The binder covers a patch of the chemotaxis protein CheX from Oligoflexus made up of the N-terminal helix, a loop running into a strand near the C-terminus, and a short neighboring segment. It meets this surface with its second and third helices. All structures and binding outcomes here are computed, and none has been checked by experiment.

Target sequence: MAIERASLVLESLSALNEAVQDTLETLTYKEALPVDAASIASLRAPYYITTVAVNRPYTGVIRLKIGRDLAIGLVGSMLGSPQPIEEAWVHDGLSELVNTIGGRILAHLVDAYSSFDLGIPETLFVEKEAGPAEGVLIRQIYAVDESSIELELEFKKARAA

Starting design, an 81-residue minibinder: MTPEEERRLYDELLARLERMVDDYMARSRRGEASEEDLEALVDELDAAPYQMPPAEQAAMYQAVNLLYLRLVEFHREMQRQ

A model of the two together, with the target as the first chain:
Amino acid sequence: MAIERASLVLESLSALNEAVQDTLETLTYKEALPVDAASIASLRAPYYITTVAVNRPYTGVIRLKIGRDLAIGLVGSMLGSPQPIEEAWVHDGLSELVNTIGGRILAHLVDAYSSFDLGIPETLFVEKEAGPAEGVLIRQIYAVDESSIELELEFKKARAA
Amino acid sequence: MTPEEERRLYDELLARLERMVDDYMARSRRGEASEEDLEALVDELDAAPYQMPPAEQAAMYQAVNLLYLRLVEFHREMQRQ
């Protein structure tokens, strides 16, 4: 229970780093480098936030935060399209990134005979910071080009407060 | 808050968490720790990053991950007995 949660956090961090690096390389041809959080500030609004629910093997959320200029650049690379990129295409591209990252994370965490279940990603453009989110267990920043992306993994507690 | 005050807050919280982990492990070796004690400890670890200013939260996540590693290894050792 509690120790299983701690083990899940550690395995998820390793899986997240691999999933982000592999996904950015294969879909966008960009390198994503995990950075020491002491060396780079968290993203500040405005940014896109793309969220996908995890329904199995546990209840939770995966979030991607990414600034507008980088998002447009990455989606442009994915599509092979010169700019400008329509907002709907940015949303679709970010959804594909999060779905691919999420699938790779969960595939590392389930055994060969188990399945996982991700919901449908949704993207919002956030202009003002909300208060701090509760329940985030993993928050990792990756350097991409001259900017960064931020990934958060949130898992619901097994017990009610 | 000054950078010096933020460092002090970080150091104090981390030292407290390390003591809680050490105490739990010592009590567990004596058979005096419950599953509820472990759950409370993990809840404290999960909450710790949110006690930091936003710029320090990722660093506290990294420190907490090391404490999780210690707990996981401890429990693996206890299960081998």
């Amino acid at each position: 229970m509690a120790i299983e949660r701690a083990s899940l956090v550690l395995e998820s961090l390793s899986a997240l780093n691999e999933a982000v690096q592999d996904t950015l390389e294969t879909l966008t041809y960009k390198e994503a480098l995990p950075v020491d959080a002491a060396s780079i500030a968290s993203l500040r609004a405005p940014y896109y936030i793309t969220t996908v629910a995890v329904n199995r093997p546990y209840t939770g959320v995966i979030r991607l935060k990414i600034g507008r200029d980088l998002a447009i650049g990455l989606v442009g690379s994915m599509l092979g399209s010169p700019q400008p990129i329509e907002e709907a295409w940015v949303h679709d591209g970010l959804s594909e990134l999060v779905n691919t990252i999420g699938g790779r994370i969960l595939a590392h965490l389930v055994d060969a005979y188990s399945s996982f279940d991700l919901g449908i990603p949704e993207t919002l453009f956030v202009e003002k910071e909300a208060g701090p989110a509760e329940g985030v267990l993993i928050r990792q920043i990756y350097a991409v080009d001259e900017s960064s992306i931020e990934l958060e993994l949130e898992f619901k507690k097994a017990r009610a407060a | 808050m000054t950078p010096e005050e933020e460092r002090r807050l970080y150091d104090e919280l981390l030292a407290r968490l390390e003591r809680m982990v050490d105490d739990y492990m010592a009590r567990s070796r004596r058979g005096e720790a419950s599953e509820e004690d472990l759950e409370a400890l993990v809840d404290e670890l999960d909450a710790a990053p949110y006690q930091m200013p936003p710029a320090e939260q990722a660093a506290m996540y990294q420190a907490v991950n090391l404490l999780y590693l210690r707990l996981v290894e401890f429990h693996r050792e206890m299960q081998r007995q």

Swaps are always in the binder, and each variant is compared with the parent sequence, meaning the best design up to that point.

## Variant 1: Y50S

Binder Y50, in helix 2, lies against target A133, E134 and V136 and hydrogen-bonds to that loop's backbone. In terms of predicted binding, Y50S is neither a gain nor a loss, so the parent sequence stays. Serine makes no lasting contact, but binder Q62 picks up a hydrogen bond to target Q140, which may compensate.

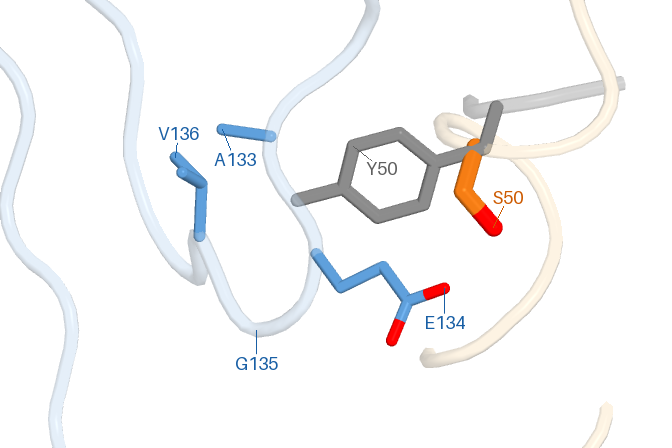
Y50S beside target A133, E134, G135 and V136, with the old side chain gray, the new one orange and target residues blue. Here and below, any dashes link polar atoms that lie close in one sampled model; some don't hold up in repeat predictions, and the text doesn't count them.

## Variant 2: L38H, E39L, Y68R

In binder helix 2, L38 rests on target A2 and I3, and E39 grazes A2. Y68, in helix 3, covers target A6, V9 and L10. This variant behaves as a greatly improved binder in the prediction and becomes the parent sequence.

H38 keeps only I3, L39 settles against A2, and binder Y50 gains target P132. R68 covers the same residues as tyrosine did, probably with the nonpolar stem of its side chain. No single swap can take the credit from this comparison.

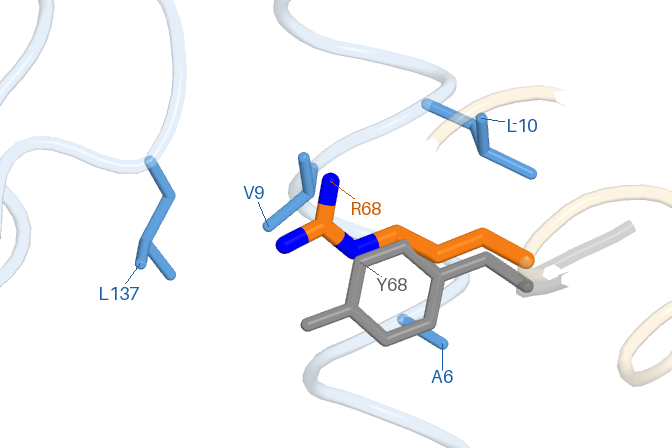
Y68R beside target A6, V9, L10 and L137.

## Variant 3: R68Y

This swap restores tyrosine where binder R68 lies across target A6, V9 and L10. Here is the call for R68Y: predicted binding is far down, and the parent sequence stays. No reliable bound arrangement emerges. Arginine seems to matter in this background, though the contacts don't say why, since tyrosine reaches the same residues in the starting design.

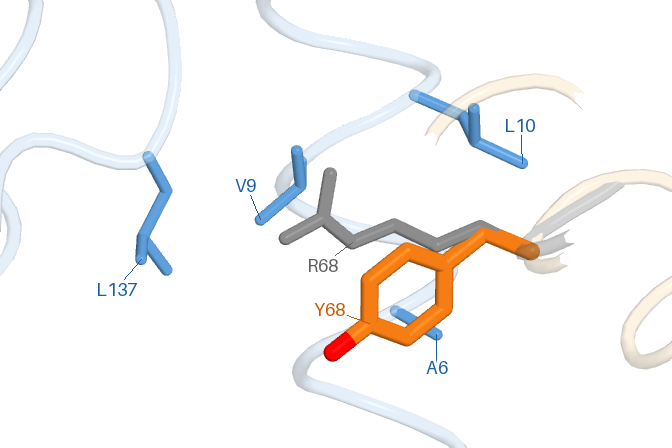
R68Y overlaid on the parent's pose, with target A6, V9, L10 and L137.

## Variant 4: H38L, A58L, R68Y

Binder H38 touches target I3, A58 in helix 3 touches target A37, and R68 covers target A6, V9 and L10. With these swaps, the binder is predicted to hold the target much less tightly, and none is kept. Its placement is uncertain. R68Y is enough to cause that alone, so we learn little about the two leucines.

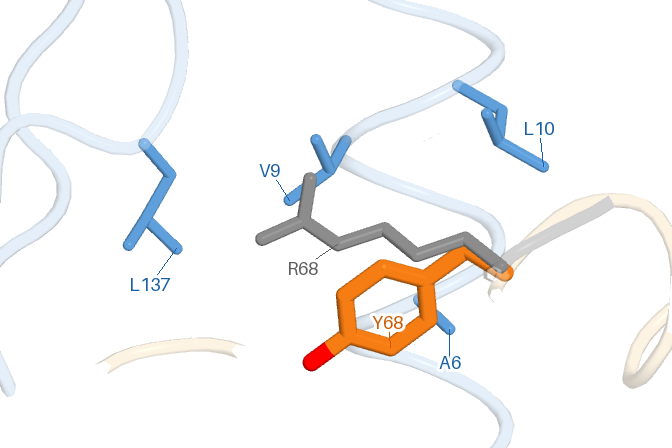
R68Y overlaid on the parent's pose, near target A6, V9, L10 and L137.

## Variant 5: L39E, A58L, L71I

Binder L39 sits against target A2 and A58 against target A37, while L71 has no consistent partner. The thing to know about this trio is that it sharply weakens the modelled interaction, so the parent sequence stands. With no dependable complex to inspect, the loss can't be pinned on one swap.

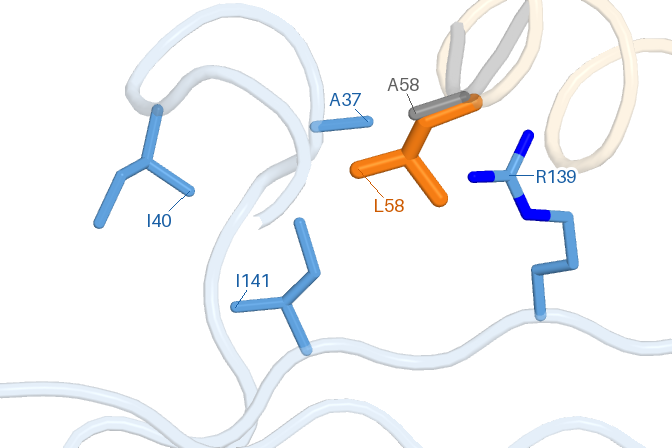
A58L overlaid on the parent's pose, with target A37, I40, R139 and I141.

## Variant 6: D46E

Binder D46, in helix 2, forms a salt bridge with target R5 and leans on target L137. For predicted binding, D46E is a big step backward and is dropped. The binder has no convincing position on the target. Glutamate keeps the charge but adds a methylene, so the trouble may be its reach in this background.

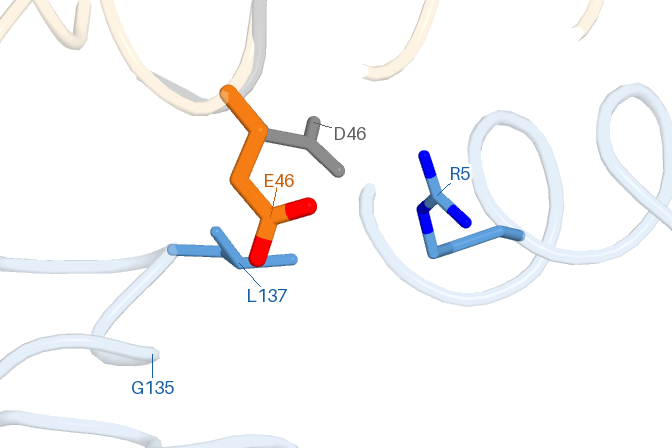
D46E overlaid on the parent's pose, with target R5, G135 and L137.

## Variant 7: V42I, D43S, A58L

Binder V42 presses against target R5, D43 forms a salt bridge with that arginine, and A58 touches target A37. The variant behaves as a badly compromised binder in the model, and the parent sequence stays. It cannot be placed with confidence. Removing an acid beside R5 is a plausible cause, but the other swaps could contribute.

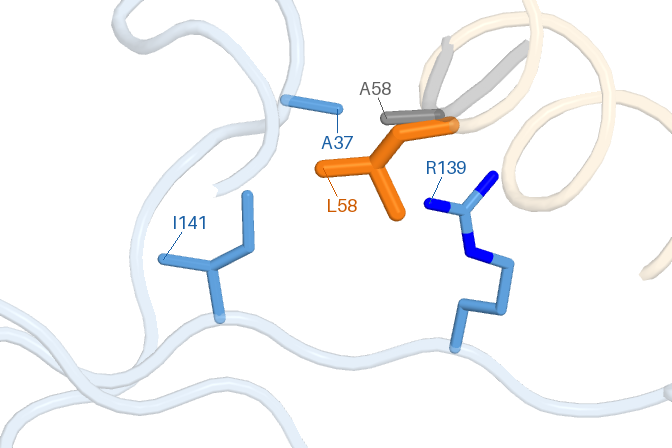
A58L overlaid on the parent's pose, with target A37, R139 and I141.

## Variant 8: H38L

Binder H38 touches only I3, at the start of the target's helix. The call for H38L is that predicted binding is up, and this becomes the parent sequence.

Leucine covers both target A2 and I3, and its nonpolar branch probably suits them better than a polar imidazole. Binder E35 gains a hydrogen bond to the backbone of target A2 and binder V72 reaches I3, while V42 loses target R5. This suggests that variant 2 gained despite its histidine.

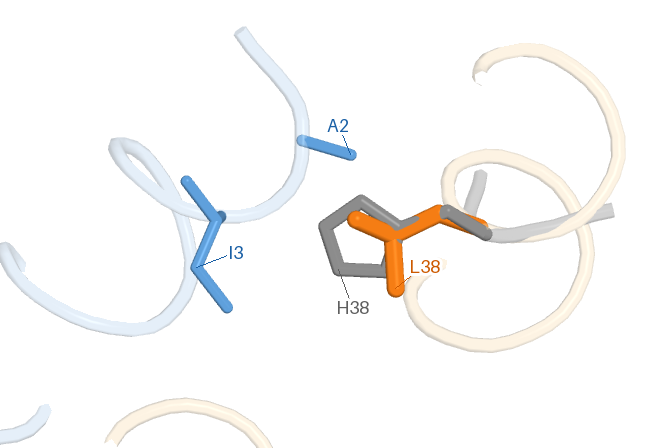
H38L beside target A2 and I3.

## Variant 9: L39E, A58L

Binder L39 rests on target A2, and A58 reaches only target A37. With this pair, the binder appears in the prediction to bind more tightly, and both swaps carry forward.

L58 now spans target A37, R139 and I141. E39 only brushes target A2 and R5, and binder Y50 loses its packing on target V136. Leucine filling room that alanine leaves empty is the likeliest explanation, though the swaps aren't separated. The same pair fares badly in variant 5, alongside H38 and I71, so background matters.

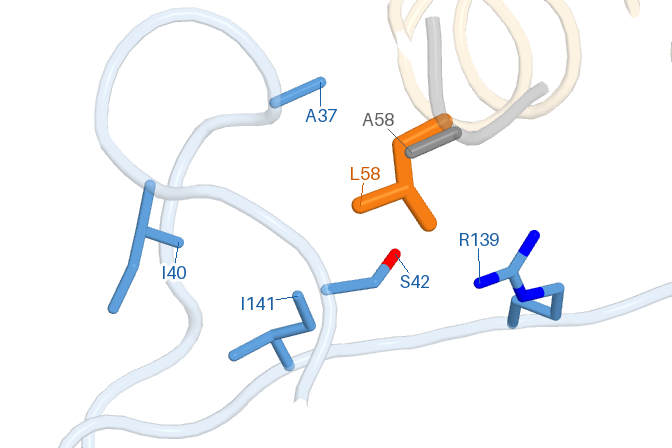
A58L beside target A37, I40, S42, R139 and I141.

## Variant 10: D46E

In the current parent sequence, binder D46 still pairs with target R5 and touches L137. What stands out about D46E here is that it greatly weakens the predicted interaction, so it isn't kept.

E46 retains both partners, but the binder shifts. Its V42 moves onto target A6, V9 and L10, while E35 and L38 lose their hold on the tip of the target's helix. With these neighbors, the longer acid may keep its salt bridge only by displacing helix 2.

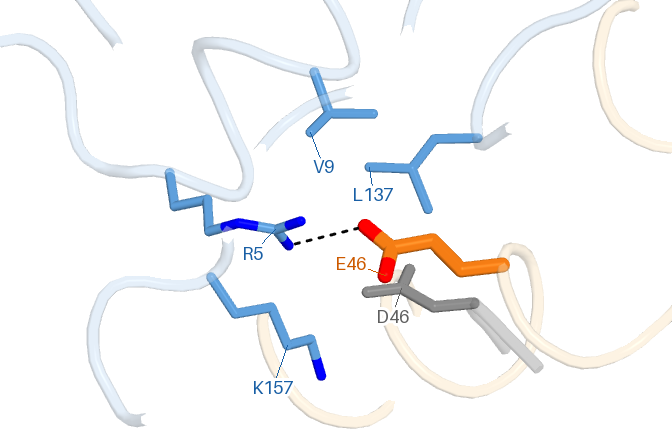
D46E beside target R5, V9, L137 and K157.

## Variant 11: L58F, N65L, R68L

All three positions are in binder helix 3. L58 contacts target A37, R139 and I141, N65 touches target L13, and R68 covers target A6, V9 and L10. In terms of modelled binding, this set falls far behind the parent sequence, which stays.

No trustworthy complex is predicted. Phenylalanine might crowd its site, or leucine might be too short at 68. Either way, greasier side chains don't automatically suit a nonpolar surface.

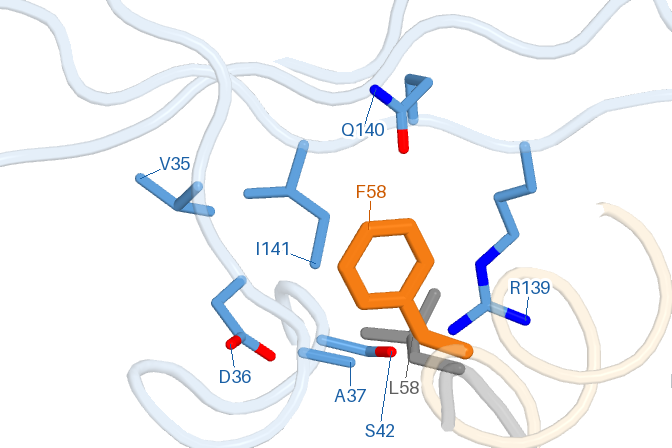
L58F beside target V35, D36, A37, S42, R139, Q140 and I141.

## Variant 12: D46E, Y50W, R68Y

Binder D46 engages target R5 and L137, and R68 covers target A6, V9 and L10. Y50 lies along target P132 to E134 and hydrogen-bonds to the backbone of A133, G135 and V136. The variant behaves as an improved binder in the prediction and becomes the parent sequence.

E46 and Y68 keep their predecessors' partners. W50 sits further along the loop, on target E134, G135 and L137, with a hydrogen bond to the V136 backbone. Binder V42, Y61 and Q62 add packing on target R5, I138 and D36, respectively.

D46E and R68Y each fare badly alone in earlier parents. The broad indole may seat the binder in a way that accommodates them, but no variant tests Y50W alone.

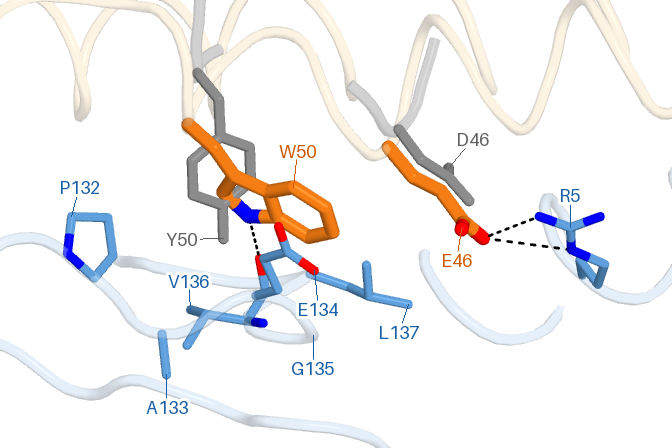
Y50W and D46E beside target R5 and the stretch from P132 to L137.

## Variant 13: W50L, Q62L

Binder W50 lies on the target loop around G135. Q62, in helix 3, touches target D36 and A37 and hydrogen-bonds to Q140 and the backbone of V35 and A37. The call here is that predicted binding is steeply down, and the parent sequence stays.

The binding arrangement becomes uncertain. Leucine's side chain cannot hydrogen-bond at either site. Since serine is tolerated at 50 in the starting design, losing Q62 may be the costlier change, though that is untested.

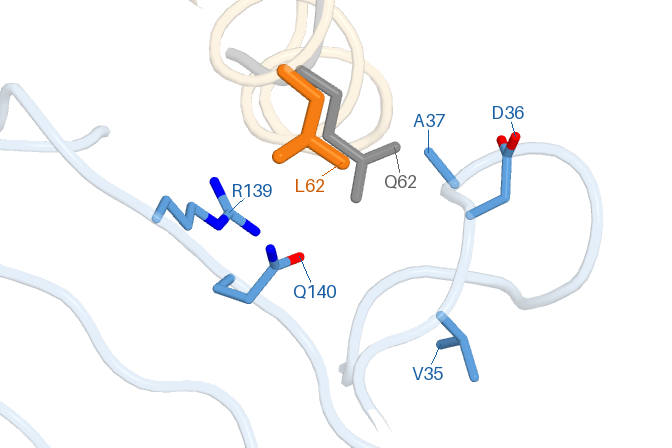
Q62L overlaid on the parent's pose, with target V35, D36, A37, R139 and Q140.

## Variant 14: A59H

Binder A59, in helix 3, only skims target A37. With A59H, the binder is expected to bind about as tightly, so alanine stays. Histidine rests on A37 and hydrogen-bonds to its backbone. At the rim of the interface, that bond may simply replace one to water.

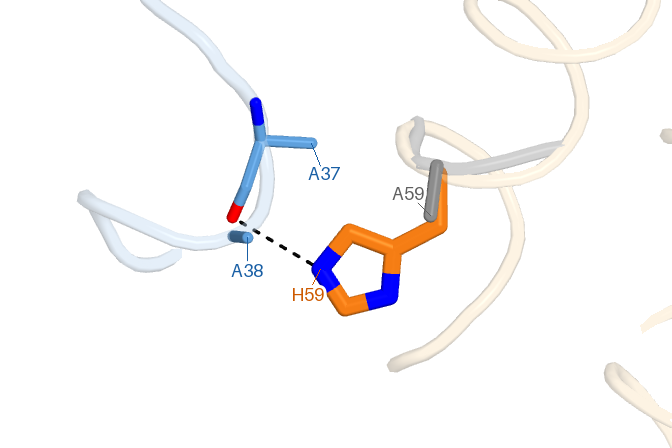
A59H beside target A37 and A38.

## Variant 15: W50A, L58A, L71I

Binder W50 contacts target E134 through L137, L58 spans target A37, R139 and I141, and L71 grazes target I3. The thing to know about this set is that it weakens the predicted interaction, and it is not carried forward.

A50 has no stable contact, A58 only brushes its surroundings, and I71 stays marginal. Binder V42, E46 and V72 also lose target A2, L137 and S7, respectively. Trimming the two large side chains probably accounts for the loss, in unknown shares.

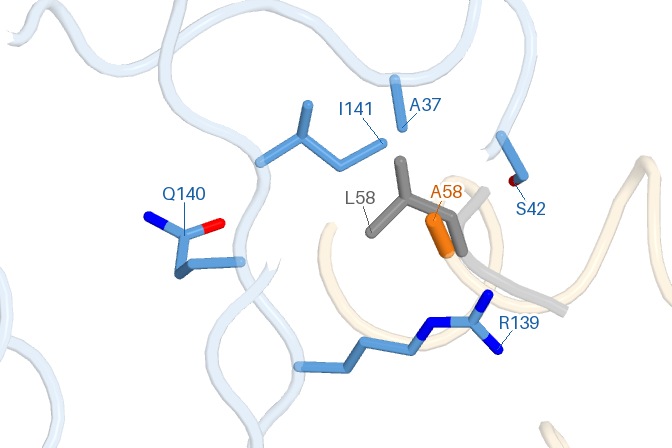
L58A beside target A37, S42, R139, Q140 and I141.

## The resulting design

The best design overall is variant 12: MTPEEERRLYDELLARLERMVDDYMARSRRGEASEEDLEALVDELEAAPWQMPPAEQLAMYQAVNLLYLRLVEFHREMQRQ

It differs from the start only by D46E, Y50W and A58L, yet its predicted binding is far better and its interface is modelled with confidence.

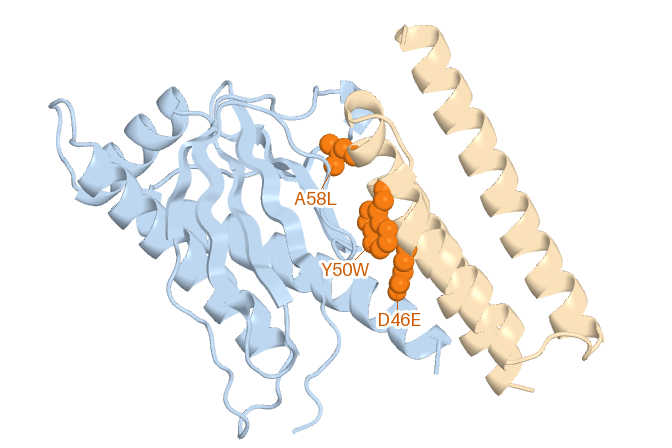
The final complex, with the target pale blue, the binder pale orange and side chains that differ from the start as orange spheres.

## What this target wants

Along the target's N-terminal helix, the predictions favor leucine at binder 38 against A2 and I3, and acids at 43 and 46 facing R5. Position 68 takes a long or broad side chain over target A6, V9 and L10, flanked by binder L69 and V72.

On the rest of the patch, they favor tryptophan at 50 on the loop and leucine at 58 against target A37, R139 and I141, although both gains come in combination with other swaps. Binder Y61 lies along target V136 to R139, while Q57 and Q62 supply hydrogen bonds. Q57 and Y61 are never varied, so their importance is inferred from contacts alone.

The predictions argue against histidine at 38, shrinking 50 and 58 together, and combinations that remove the polar groups at 43 or 62 or make helix 3 greasier wholesale. Above all, they favor choosing 46 and 68 together with their neighbors: glutamate and tyrosine work in the final design with W50, but each is costly as a lone swap in earlier backgrounds.